The target was a HicB-like antitoxin domain-containing protein from a toxin-antitoxin system.

Target sequence: MKKKRQFTVIIEEGEDGYLIGTALELKGCHTQGKTVEELLKNIREAIELYLEVEGVEGEEEPYIKEIVGIQKVAV

Starting minibinder, 94 residues: MSEREERRIRRRLSFARRLRRLLRFNNALLKAKPPEEQDPELSALIDAQFDVFEDAFEELERLVESGASPAIVKAQFRAVLRAAKRYFKLVELQ

A model of the two together, with the target as the first chain:
Amino acid sequence: MKKKRQFTVIIEEGEDGYLIGTALELKGCHTQGKTVEELLKNIREAIELYLEVEGVEGEEEPYIKEIVGIQKVAV
Amino acid sequence: MSEREERRIRRRLSFARRLRRLLRFNNALLKAKPPEEQDPELSALIDAQFDVFEDAFEELERLVESGASPAIVKAQFRAVLRAAKRYFKLVELQ
């Protein structure tokens, strides 16, 4: 049975309309986007990059099966 | 050099470039924080490690552009990954 790797994404809105996404479980994993759709694409890529860096001596590239938890912060 | 090996070199370079963008954005966010909210010694270590990563990345680009062997490119790619890993380890201490 394959385990699904799930991440919590925190989405915050900045002053100029940019959204900043943070993967809660991965410190320093931030990205930006102008729309929620763009941000989710970018944070998925950022998570994959981050995990690959952590597993340099590890196995095959980890797969991100789900992104869970979108939280907007009203500014 | 085989087509498969050339594709691997291109994939590694593409990955490293995207990784650089990730680190640069993280570094910009850290520098935007008020200095009084940051540990100056840790901040200096993070800045130094960011420079180590940038140097390793630039060397990777140079090796690929100069046509270095796949083994040499792979070794430098791993050095880039190790430098990024150390950067994030320091960031975790914030």

The site comprised a target strand at H30–Q32, a helix carrying L49, Y50 and V53, and neighbouring loops. The binder faced it with helix 1, including F15, R18 and F25, and helix 3, including K85 and F88. All structures and binding outcomes here were computed, not measured.

## Step 1: L81F

Binder L81, in helix 3, grazed target V53. The L81F variant was predicted to bind less tightly than the starting design. It could not be placed reliably, perhaps because the ring was too bulky.

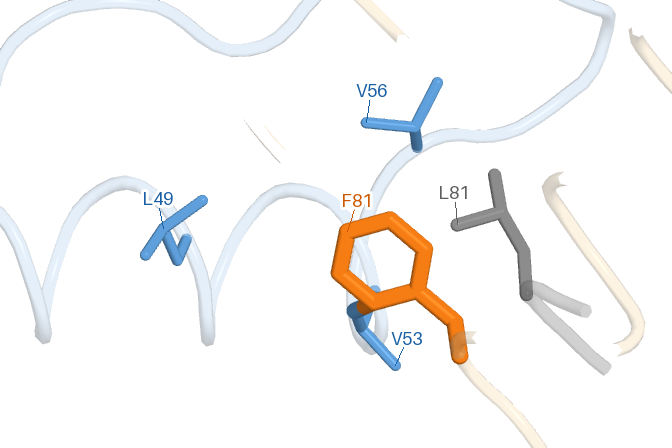
L81F with target L49, V53 and V56, showing the old side chain in gray, the new in orange and target residues in blue. Only one of the repeated predictions is pictured each time, with dashes for its possible hydrogen bonds; the description keeps to bonds found in a majority of the models.

## Step 2: L81D

L81D put an acid in place of the same leucine beside target V53. Predicted binding was impaired. No dependable pose emerged; with step 1, this suggested a need for a moderately sized nonpolar side chain.

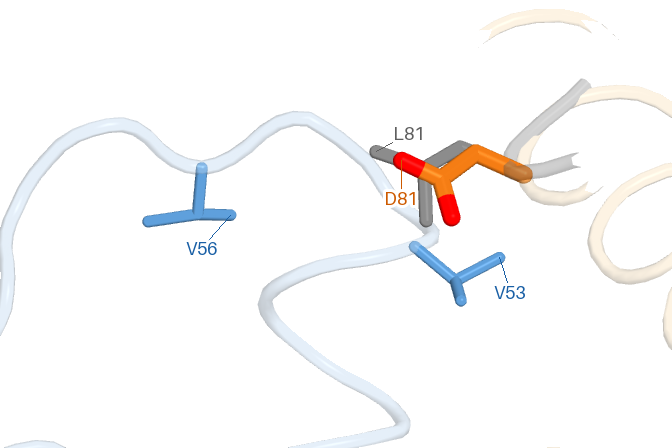
L81D with target V53 and V56.

## Step 3: F25N and N26S

In binder helix 1, F25 lay against target H30, T31 and Q32, and N26 hydrogen-bonded to the target's G28 backbone. The computed call for F25N with N26S was a loss. The pose was uncertain, and neither substitution could be blamed separately.

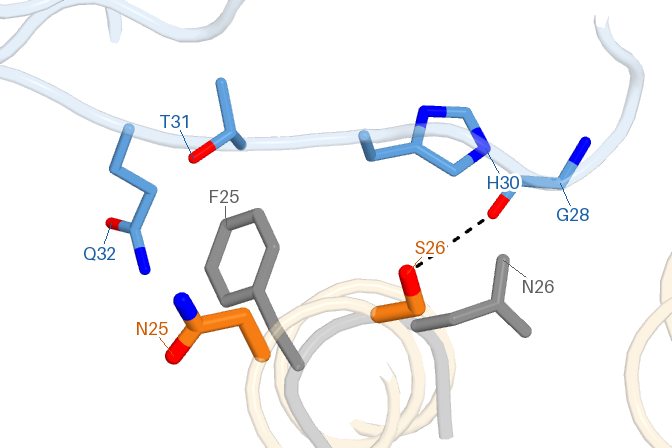
F25N and N26S with target G28 and H30–Q32.

## Step 4: L22F

Binder L22, in helix 1, brushed target H30, A46 and L49. The L22F variant's modelled grip was about as tight as before. The ring met target C29, A46, L49 and Y50, but the added contact brought no clear benefit, and leucine stayed.

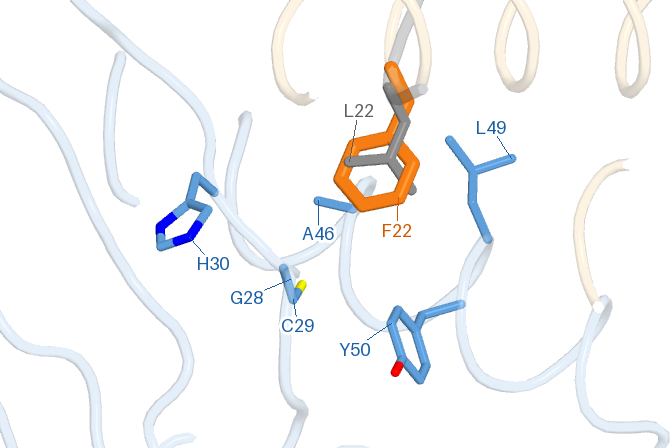
L22F with target C29, A46, L49 and Y50.

## Step 5: R18M

Binder R18, in helix 1, touched target L49 and formed a salt bridge with E45. The R18M variant showed poorer predicted binding. Its placement was unresolved, possibly because methionine could not supply the charge pairing.

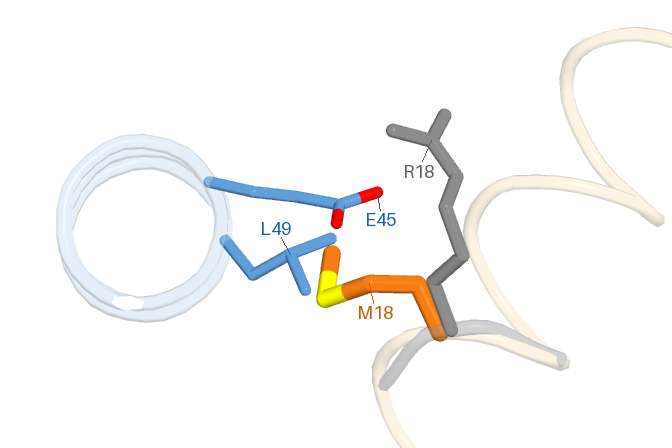
R18M laid onto the earlier design's pose, with target E45 and L49.

## Step 6: R78M

Binder R78, in helix 3, only just reached target E57. The R78M variant was predicted to bind far more tightly and became the best design so far. M78 rested against target E59, E60 and E61. Binder R12 and F77 also engaged target E61, and binder R11 reached target E66, while some contacts with target V53 and K27 lapsed. Despite the loop's acidity, methionine apparently fitted along it better than arginine.

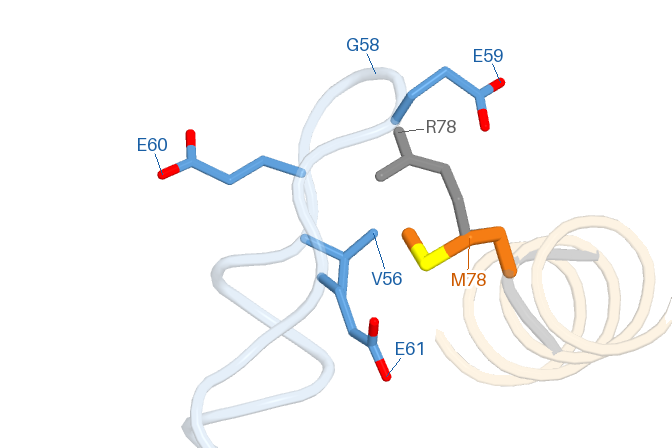
R78M with target E59–E61, the old binder laid onto the new pose.

## Step 7: Q94A

The binder's terminal Q94 made a backbone hydrogen bond with target K27. Q94A brought a large predicted impairment. A94 only skimmed that lysine and the bond disappeared, so glutamine may have helped position the chain end.

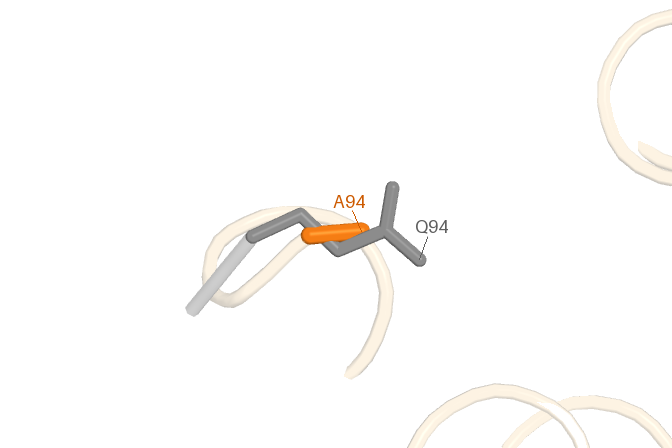
Q94A, with no target residue near enough to draw.

## Step 8: F25Y and L81M

Binder F25 now touched target I20 as well as H30–Q32, and binder L81 sat against target V56 and P62. The computed call for F25Y with L81M was a large loss. The pose shifted: Y25 lost target I20, M81 met target V53, and contacts with target E61 and E66 fell away. Either substitution could have disturbed the hold on the loop.

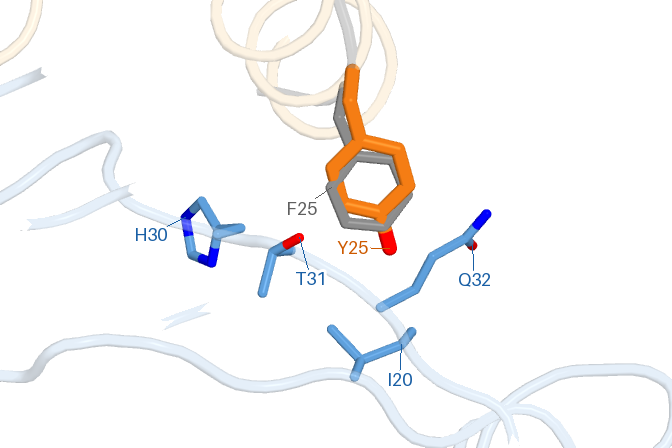
F25Y with target I20 and H30–Q32.

## Step 9: L22W and K85R

Binder L22 touched target C29 and Y50, and binder K85 hydrogen-bonded to the target's V56 backbone. With L22W and K85R, the modelled grip was far looser. W22 made broader contact, including a bond to the target's H30 backbone, and R85 lay on target V53. The binder shifted, however, giving up links to target E61 and E66 that probably mattered more.

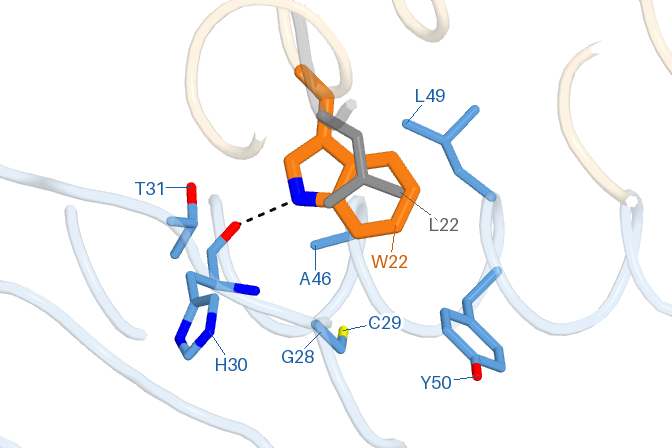
L22W with target C29, H30, A46, L49 and Y50.

## Step 10: F15Y

Binder F15, in helix 1, rested on target L49, E52 and I64. The F15Y variant showed poorer predicted binding. Y15 hydrogen-bonded to target E52, but binder R18 lost its salt bridge with target E45, which may have outweighed the new bond.

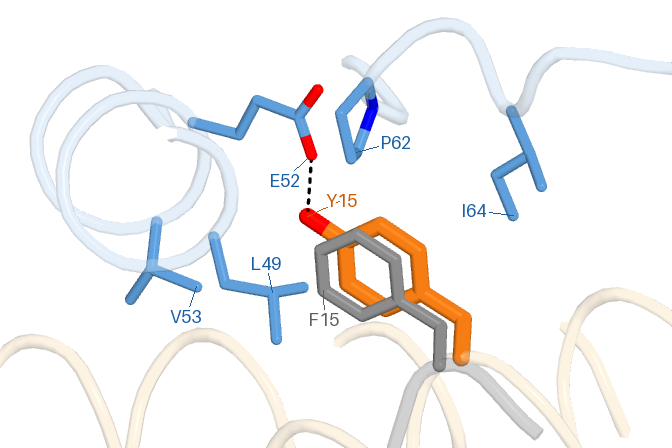
F15Y with target L49, E52 and I64.

## Step 11: E92Q

Binder E92, in helix 3, sat near the like charge of target E54. The E92Q variant was predicted to bind more tightly than the best design so far, and the substitution was kept alongside R78M. Q92 hydrogen-bonded to target Y50, and its neutral amide probably relieved the repulsion.

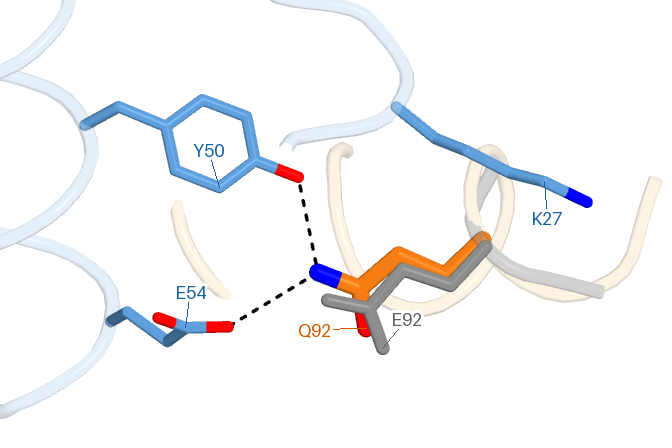
E92Q with target K27, Y50 and E54.

## Step 12: M78R

M78R restored arginine where binder M78 lay along target E59–E61. Predicted binding was greatly impaired. R78 found no lasting contact, and binder R12 and F77 lost target E61, supporting the idea that methionine held the loop against the binder.

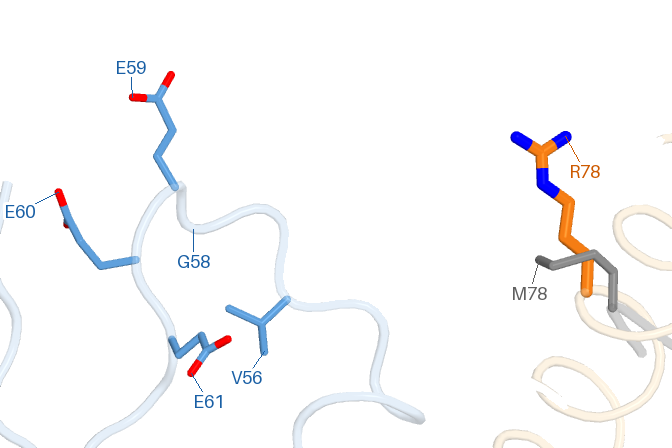
M78R with target V56 and G58–E61.

## Step 13: R12L and K85R

Binder R12, in helix 1, paired with target E61. Binder K85 paired with target E57 and bonded to the target backbone at E54 and V56. The computed call for R12L with K85R was a large loss. No reliable complex emerged; disrupting either set of polar contacts could have been responsible.

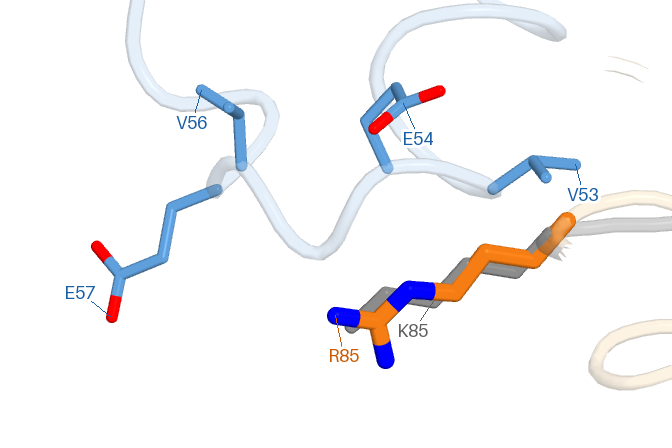
K85R with target V53, E54, V56 and E57.

## Step 14: N26Y and M78R

Binder N26 touched target G28 and H30, while binder M78 lined target E59–E61. With N26Y and M78R, the modelled grip was far looser. The pose was undetermined. M78R alone had already been costly, so the effect of N26Y remained unknown.

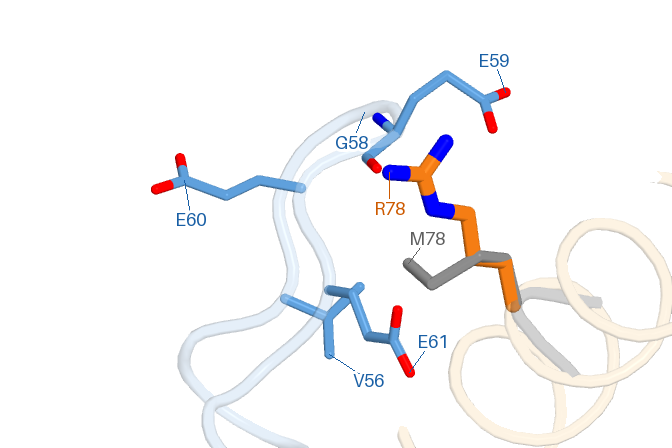
M78R laid onto the earlier design's pose, with target E59–E61.

## Step 15: R11G and F15Y

In binder helix 1, R11 touched target E66, and F15 touched target L49, E52 and I64. The variant with R11G and F15Y showed better predicted binding and became the best design so far. G11 grazed target I64 and K65, while Y15 met target L49 and P62 and hydrogen-bonded to E52. Binder R8 gained a salt bridge with target E61. Since F15Y had hurt earlier, glycine may have made room for a better fit, though R11G was never tried alone and E92Q had been added meanwhile.

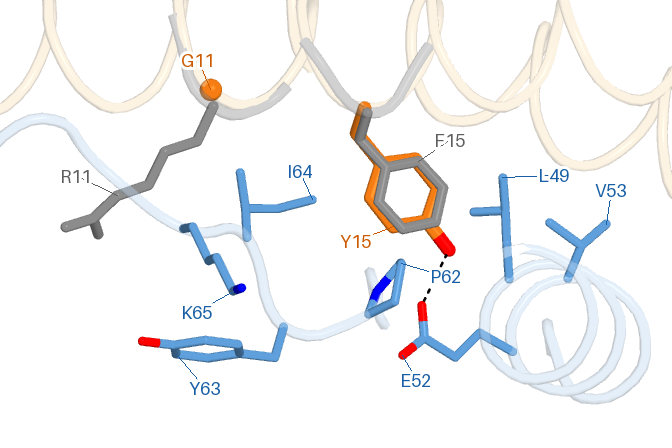
R11G and F15Y with target L49, E52, P62, I64 and K65.

## Step 16: K74Y

Binder K74, in helix 3, lay against target E61. The K74Y variant was predicted to bind far less tightly than the best design so far. Y74 made no stable contact, and binder R8 and R12 lost their salt bridges to target E61. Lysine's charge and flexibility probably suited that glutamate better.

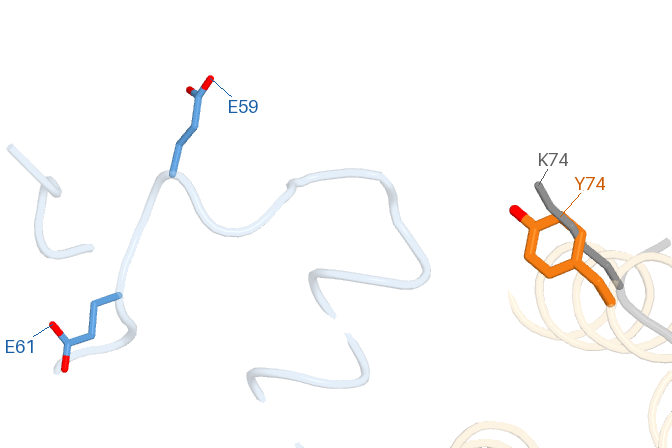
K74Y with target E59 and E61.

## Step 17: R12Y

R12Y replaced a binder arginine that formed a salt bridge with target E61. A large predicted impairment followed. The variant had no trustworthy placement, consistent with a need for positive charge here.

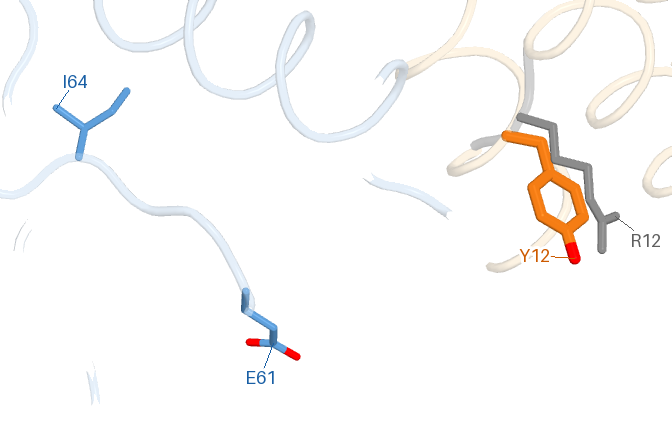
R12Y with target E61 and I64.

## Step 18: L81K and A84M

In binder helix 3, L81 rested on target V56 and P62, and A84 brushed target V53. The computed call for L81K with A84M was a large loss. The pose was unresolved; a charge on a nonpolar patch and crowding by methionine were both plausible causes.

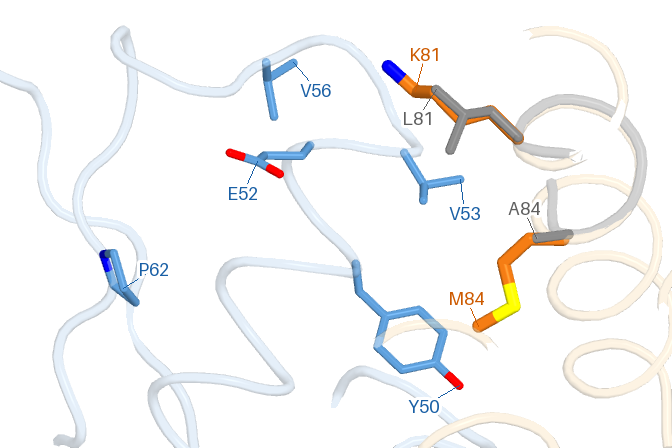
L81K and A84M with target V53, V56 and P62.

## What the predictions favored

The best design overall came from step 15 and carried R11G, F15Y, R78M and E92Q. Its interface was modelled with confidence, and its predicted binding was far better than at the start.

Final sequence: MSEREERRIRGRLSYARRLRRLLRFNNALLKAKPPEEQDPELSALIDAQFDVFEDAFEELERLVESGASPAIVKAQFMAVLRAAKRYFKLVQLQ

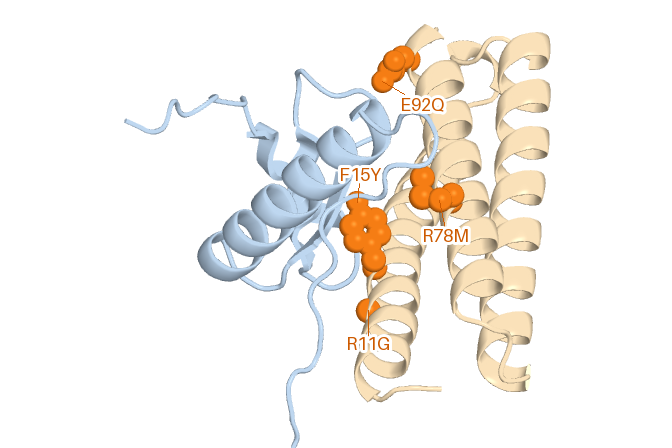
The final complex, with the target pale blue, the binder pale orange and side chains that differ from the start as orange spheres.

The predictions favored a binder that held the target's acidic loop as well as its helix and strand. Binder M78 was the clearest contributor, with a nonpolar L81 against target V56 and P62. Positive side chains surrounded them: binder R8, R12 and K74 at target E61, binder R82 at target E59, and binder K85 at target E57. Aromatic binder residues covered the rest, F25 on the target strand and F88 at target G28 and Y50. A neutral amide was preferred at binder position 92 and glutamine at 94, while Y15 was favored only in the design that also carried G11.

The predictions argued against an acid facing target E54, arginine at binder position 78, an aromatic or charged residue at 81, and removing the positive charge at 12, 18 or 74. They also disfavored extra contact elsewhere when it came at the expense of the hold on target E61.